The target is a bacterial DUF3126 domain-containing protein.

Target sequence: MAFEKAEIVKIQDYLQKKFGNPGITLRDRKVEDSMEVLINGEFIAVIYKDVDEGETSYDLNMSILDIDVDGE

Starting minibinder sequence: GIKVSDVRIAVDEKNNIARIFLKVDGKRVSFQAELDEIKDFLASPTGTVEVDYKGLILRITKIDADDLYRYTVEVLNQ

This is the structural model for those sequences.
Amino acid sequence: MAFEKAEIVKIQDYLQKKFGNPGITLRDRKVEDSMEVLINGEFIAVIYKDVDEGETSYDLNMSILDIDVDGE
Amino acid sequence: GIKVSDVRIAVDEKNNIARIFLKVDGKRVSFQAELDEIKDFLASPTGTVEVDYKGLILRITKIDADDLYRYTVEVLNQ
Repeated sequence: MAFEKAEIVKIQDYLQKKFGNPGITLRDRKVEDSMEVLINGEFIAVIYKDVDEGETSYDLNMSILDIDVDGE
Repeated sequence: GIKVSDVRIAVDEKNNIARIFLKVDGKRVSFQAELDEIKDFLASPTGTVEVDYKGLILRITKIDADDLYRYTVEVLNQ
């Protein structure tokens, strides 16, 4: 299931407000039920869309690996 | 057996890795793979790739599903 354009705008606006960061954008890779989340063009997370009995929810999944936290 | 689903792959150009996200027995996890091992798969409209996650050999398949891509995943060594 694809994301609607209005849906993308709403999720993006929510994330920008929630995290206080206008550089948060969504990138559509045309993958069913998911989109990528970027900060200033850098990938940080995947959004999954789940529809269960007419209820829609979204899961933000951020990958934090040892390479990210060791930060050299 | 171990249940796997919901695979997604993103390229991290900065670190030259692929970040692989999936659900394993109901838990969302992620790990890295060498970008060179997966880049041809990512560039193709369809195909398969095999990656190692904690000793599990995962076969990831990309299917063109009516203007959208769908990923499927299975564990080969169980």

All structures and outcomes here come from computational prediction, not from an assay.

Should A10G/D67V be made, recognition of the target is predicted to deteriorate. In the starting binder, Ala10 rests against target Phe43 and Asp67 grazes target Lys30. The substitutions remove a methyl group and a negative charge, but the mutant cannot be placed reliably on the target, so the cause is unclear. The starting design remains the template, the best design so far, on which each mutant is built.

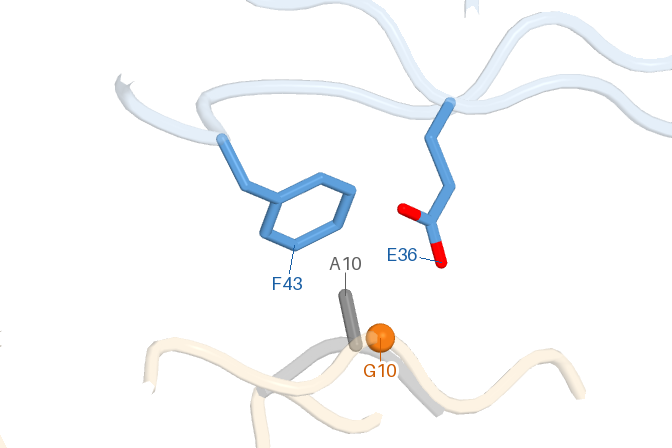
A10G beside target Glu36 and Phe43, with the old side chain in gray, the new in orange and target residues in blue. Dashes in these pictures mark polar contacts in a single prediction; some don't hold up in repeat predictions, and the text doesn't count them.

Adding V11R/L22H to the binder should make predicted binding much weaker. Binder Val11 has no steady target contact, and Leu22 only brushes target Tyr48. No dependable complex emerges. Both are hydrophobic strand residues, so polar replacements may disturb the binder's own fold.

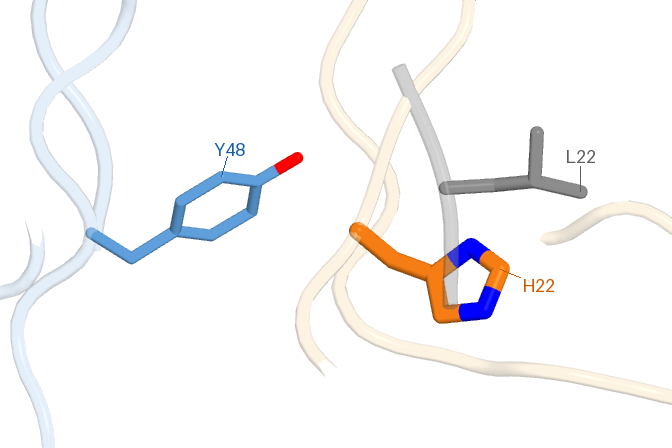
L22H near target Tyr48, with the mutant laid onto the template's pose.

The I9R/R28L mutant's modelled grip on the target is far looser than before, and its placement is uncertain. Binder Arg28 lies against target Tyr48 and Asn61 and forms a salt bridge with target Asp59, which leucine cannot do. Binder Ile9 only skims target Glu36, though a charge there might unsettle its strand.

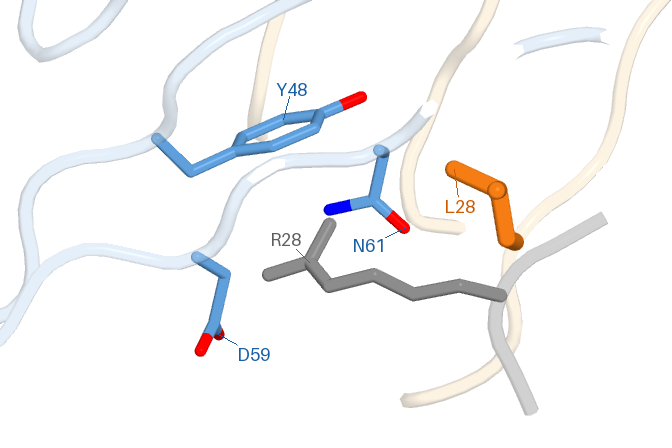
R28L laid onto the template's pose, with target Tyr48, Asp59 and Asn61.

R8L/L68Y is evaluated for its effect on binding, and the prediction is favorable. Binder Arg8 contacts target Val31, Ser34, Val46 and Tyr48, with hydrogen bonds to the target's Ser34 and Glu32 backbone. Leu8 gives up those bonds but stays against target Ser34, Val46 and Tyr48, a largely nonpolar patch that may suit leucine better. Binder Leu68 touches target Met1, Ala2, Lys30 and Glu32, of which Tyr68 keeps firm contact only with Glu32. Neither substitution is isolated, and both enter the template.

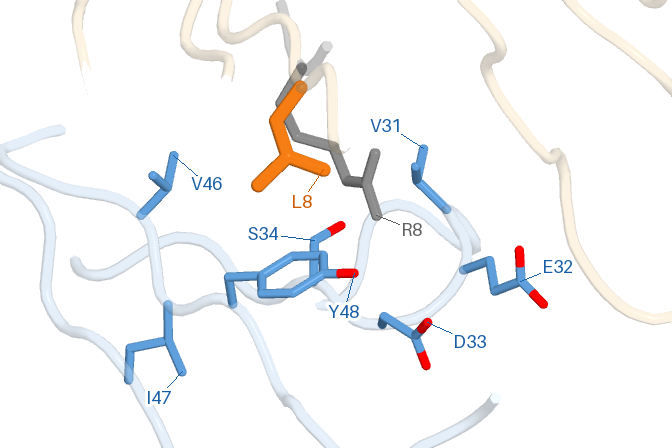
R8L among target Val31, Glu32, Ser34, Val46 and Tyr48.

The A10G/R70A mutant is predicted to engage the target more strongly than the template does. Binder Gly10 loosens the contact with target Phe43, and Ala70 gives up the salt bridge to target Glu32. In exchange, binder Val11 gains backbone hydrogen bonds to target Arg27 and Glu36 and settles against target Arg29. Losing the methyl group may let this strand move closer, although A10G fares poorly alongside D67V on the starting design. Both substitutions are carried forward.

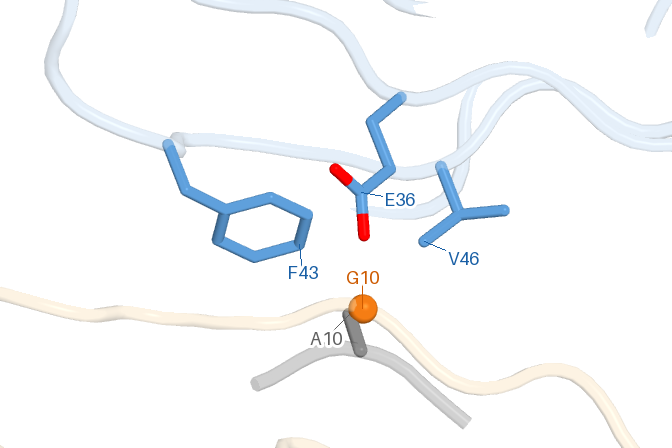
A10G with target Glu36, Phe43 and Val46.

The binder bearing R19G/F21E is expected to stick to the target far worse than the template, and it finds no reliable position. Binder Arg19 lies on target Phe43, hydrogen-bonds to the side chain and backbone of target Ser63 and pairs with target Asp68. Binder Phe21 covers target Val46, Asn61, Met62 and Ser63. Glycine has no side chain to make arginine's contacts, and glutamate would probably be costly to bury in place of the ring.

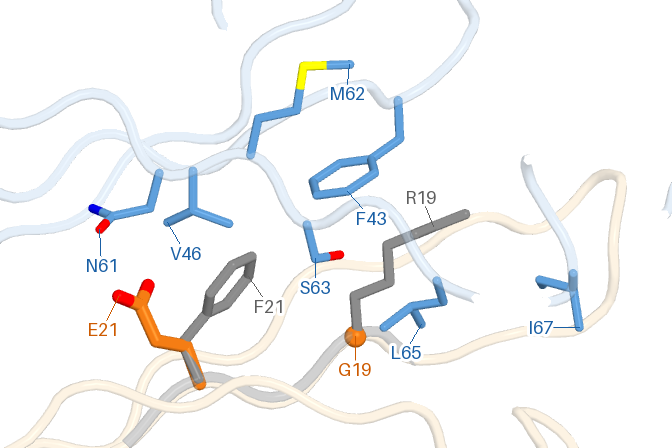
R19G/F21E laid onto the template's pose, with target Phe43, Val46, Asn61, Met62 and Ser63.

Should D12Q/F31H be made, computed recognition of the target will deteriorate sharply. Binder Asp12 sits against target Phe43, and Phe31 lightly touches target Leu65. With no trustworthy model of the complex, these modest contacts do not explain so large a loss.

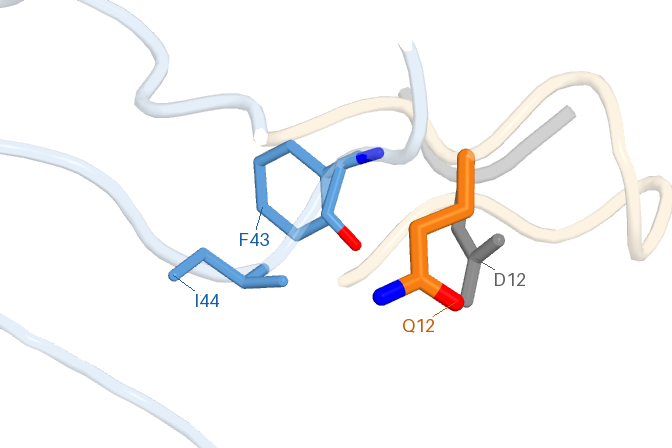
D12Q laid onto the template's pose, beside target Phe43 and Ile44.

Adding E13V/I17L should make modelled binding much weaker. From a binder loop, Glu13 forms salt bridges with target Arg27 and Arg29, whereas binder Ile17 just reaches target Ile67. The mutant has no settled placement. Losing the charge is a plausible cause, though the reshaped side chain at position 17 may contribute.

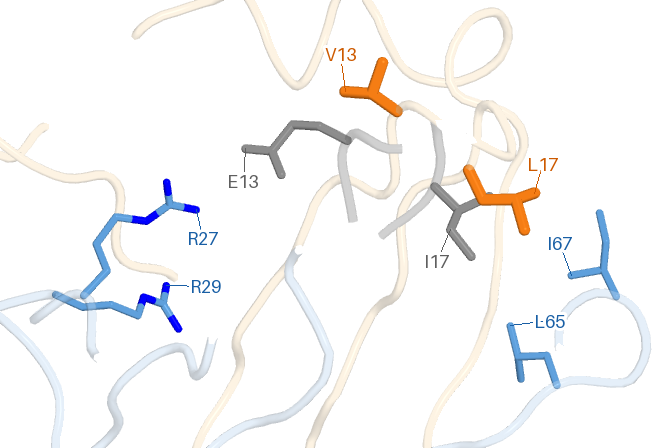
E13V/I17L with target Arg27, Arg29, Leu65 and Ile67.

The E13Q/D67P mutant's predicted grip is far looser than the template's, again without a reliable complex. Glutamine keeps the size of binder Glu13 but lacks the charge that complements the target's arginines. Binder Asp67 has no steady target contact, yet proline could distort its loop, so charge is not the only candidate.

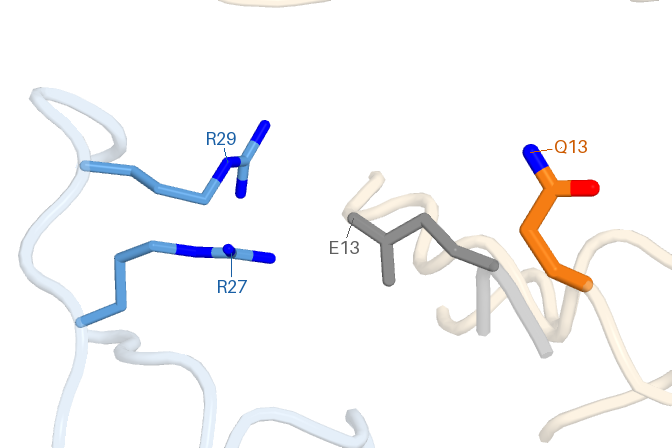
E13Q facing target Arg27 and Arg29.

D6N/S44A is assessed for its effect on binding, and the computed call is favorable. Binder Asp6 has no steady contact in the template, and Asn6 only grazes target Tyr48. Binder position 44, also in a loop, makes no lasting contact as serine or alanine. The contacts do not explain the gain, and both substitutions join the template.

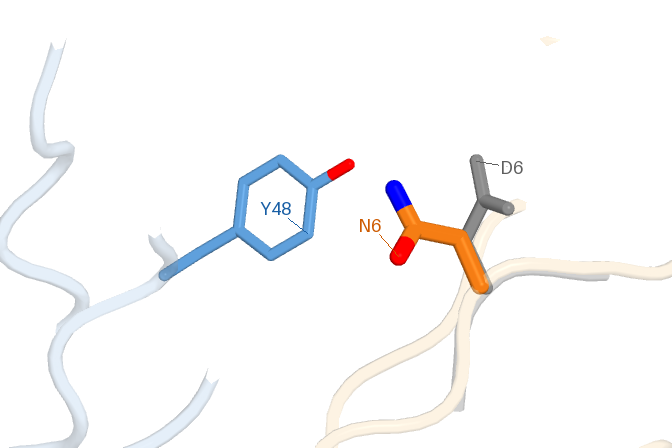
D6N near target Tyr48.

The S30A/A70R mutant is expected to engage the target about as strongly as the template does. Binder position 30 skims target Ser63 and Leu65 with either side chain. Arg70 restores the salt bridge to target Glu32, and binder Gln32 gains contact with target Ile67. The bridge may be worth little, as is common for ion pairs exposed to water. The template is unchanged.

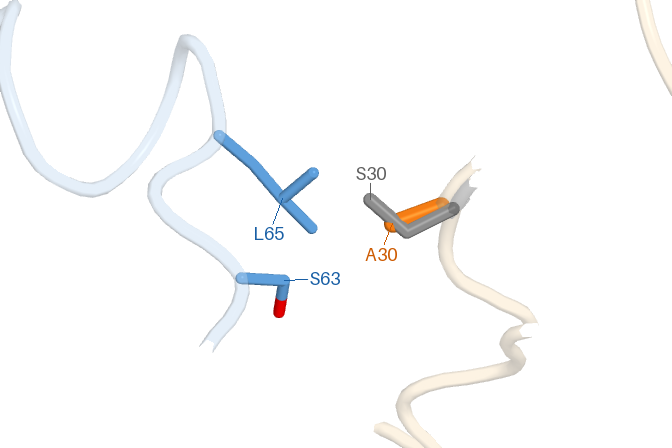
S30A beside target Ser63 and Leu65.

The binder bearing G10A/Y68P is predicted to stick far worse than the template. Ala10 regains target Phe43, while Pro68 loses tyrosine's light contacts with target Ala2, Lys30 and Glu32. The binder shifts: its Leu8 leaves target Tyr48 for target Val31 and Ser34, and its Val11 loses the backbone hydrogen bonds to target Arg27 and Glu36. This fits the idea that Gly10 allows a close approach, though proline may also drive the shift.

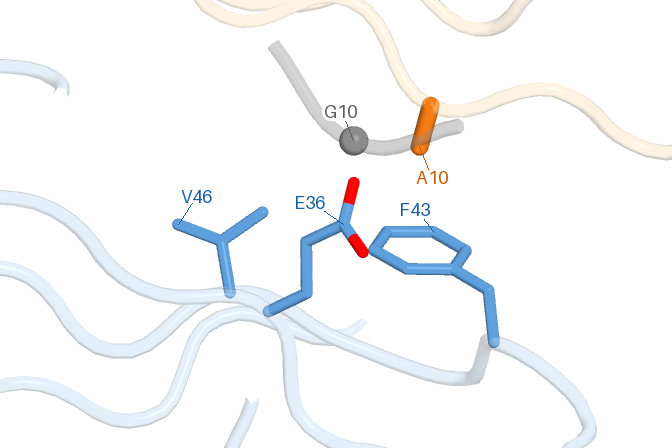
G10A with target Glu36, Phe43 and Val46.

Should F21L/Y69F be made, recognition is expected to deteriorate greatly. Binder Leu21 touches target Tyr48 and Asn61 but no longer covers target Val46, Met62 or Ser63, and nearby Arg19 loses a hydrogen bond to that serine. Binder Phe69 keeps the backbone pairing with target Lys30 and Glu32 but loses contact with target Val31. Thinner packing at either site could be responsible.

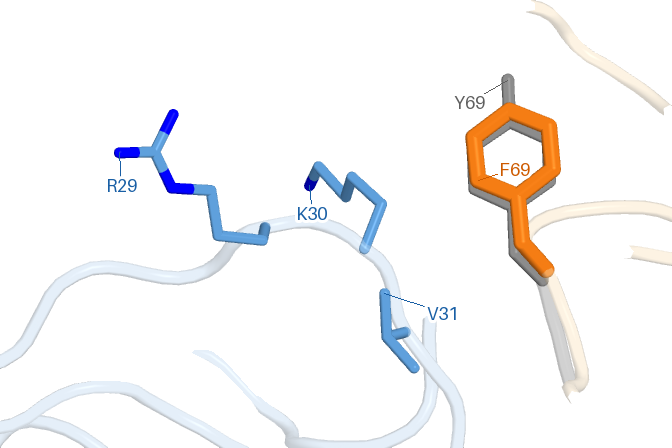
Y69F alongside target Arg29, Lys30 and Val31.

Adding R19P/Y71L should make computed binding much weaker. Proline cannot reproduce binder Arg19's bonds to target Ser63 and Asp68, and it generally fits poorly within a strand. Leucine replaces the binder's Tyr71 ring, which leans on target Val31. The mutant's own contacts cannot be modelled with confidence.

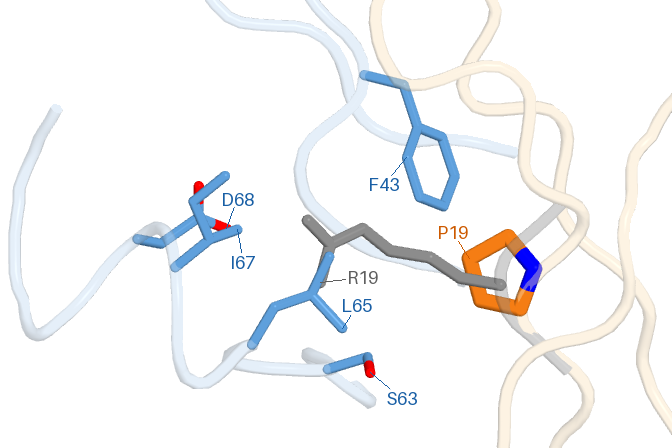
R19P with target Phe43, Ser63, Leu65, Ile67 and Asp68.

The I9Y/A70N mutant's expected grip is far looser than before, with no clear binding position. Binder Ile9 only brushes target Glu36 and Val46, as Ala70 does target Glu32. Such light contacts explain little, although tyrosine may be too bulky for this part of the strand.

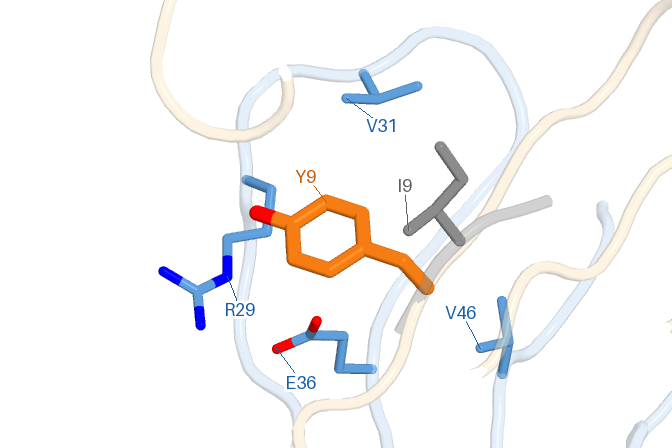
I9Y laid onto the template's pose, with target Arg29, Val31, Glu36 and Val46.

V11L/F31H is evaluated for its effect on binding, and the prediction is unfavorable. Binder Leu11 keeps valine's backbone hydrogen bonds and its contact with target Arg29, while His31 loses phenylalanine's light touch on target Leu65. Binder Arg19 now meets that leucine, but binder Asp12 comes close to target Asp68, and their repulsion may contribute to the loss.

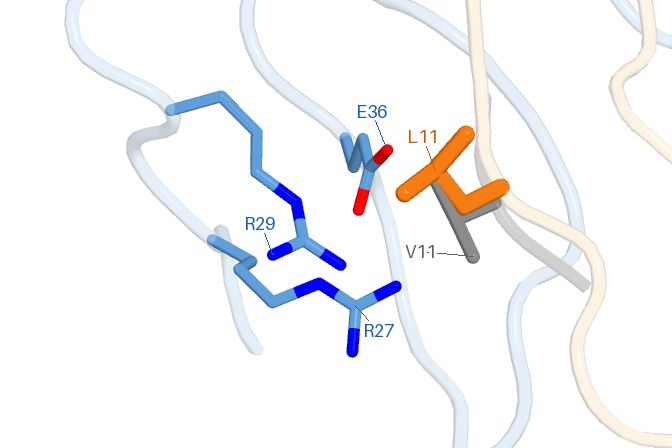
V11L with target Arg27, Arg29 and Glu36.

The F21H/Y69D mutant is predicted to engage the target far less strongly than the template does, and it cannot be positioned reliably. Histidine puts a more polar ring where binder Phe21 covers target Val46 and Met62. Aspartate removes the Tyr69 ring from the binder strand beside target Lys30 and Val31. Both probably sacrifice nonpolar packing.

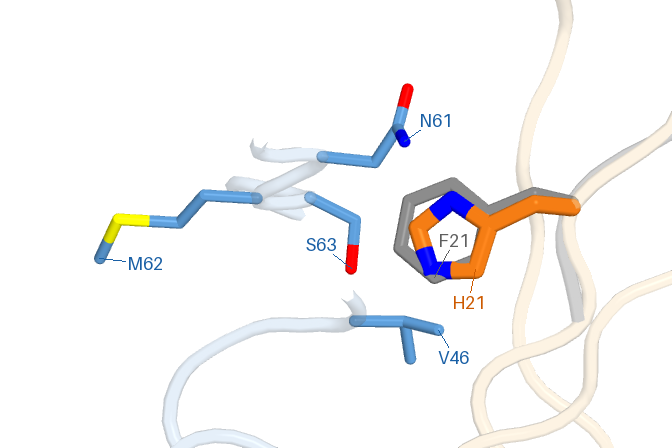
F21H laid onto the template's pose, with target Val46, Asn61, Met62 and Ser63.

The binder bearing L8F/S30A is modelled as sticking far worse than the template. Phe8 spreads over target Val31, Ser34, Met35, Glu36 and Val46 but leaves target Tyr48. Binder Asp12 loses target Phe43, and Arg19 loses its hydrogen bonds to target Ser63. Binder Ala30 keeps serine's light contacts and also appears in the neutral S30A/A70R mutant, which suggests, without proving, that the larger ring disturbs the interface.

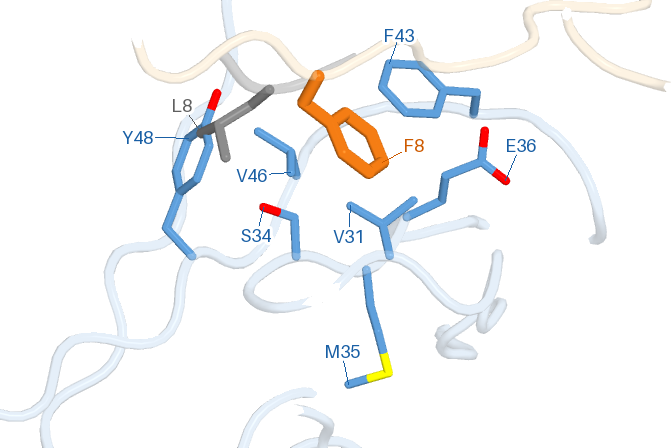
L8F among target Val31, Ser34, Met35, Glu36, Phe43, Val46 and Tyr48.

Should R19Y/Y68V be made, predicted recognition will deteriorate severely. Tyrosine lacks the charge with which binder Arg19 pairs with target Asp68, and valine shortens a side chain that just reaches target Ala2, Lys30 and Glu32. No convincing complex is available to show which matters more.

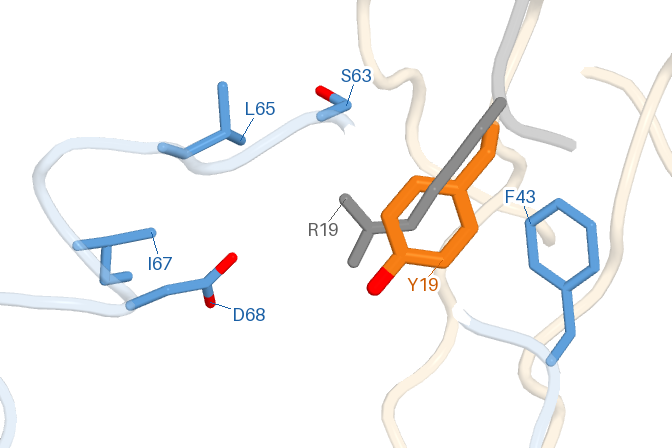
R19Y with target Phe43, Ser63, Leu65, Ile67 and Asp68.

The best design overall carries D6N/R8L/A10G/S44A/L68Y/R70A. It is predicted to bind far better than the starting design, and its interface is modelled with confidence.

Final sequence: GIKVSNVLIGVDEKNNIARIFLKVDGKRVSFQAELDEIKDFLAAPTGTVEVDYKGLILRITKIDADDYYAYTVEVLNQ

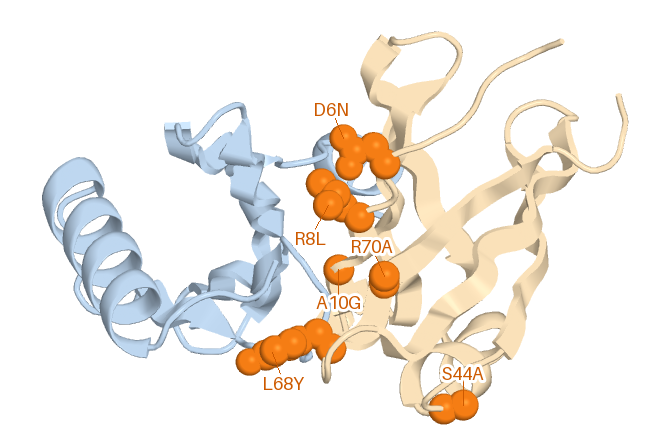
The final complex, with the target in pale blue, the binder in pale orange and side chains that differ from the start as orange spheres.

The predictions favor a binder that combines nonpolar packing with matched charges, although paired substitutions leave each position's role an inference. On the binder, a medium-sized hydrophobic Leu8 suits target Val46 and Tyr48, and aromatic Phe21 covers target Val46 and Asn61 through Ser63. Binder Tyr69 and Tyr71 meet target Val31, with the Tyr69 backbone paired to target Lys30 and Glu32. Gly10 appears to leave room for the binder's Val11 backbone to bond with target Arg27 and Glu36. Among the binder's charges, Glu13 pairs with target Arg27 and Arg29, Lys14 with target Glu42, and Arg19 with target Asp68 while also holding target Phe43 and Ser63.

The predictions argue against replacing binder Arg19 or Phe21, neutralizing Glu13, and adding bulk at positions 8 or 10. Mutants that replace binder Tyr69 or Tyr71, introduce proline, or put more polar side chains at the binder's hydrophobic strand positions 9, 11, 22 and 31 are also disfavored.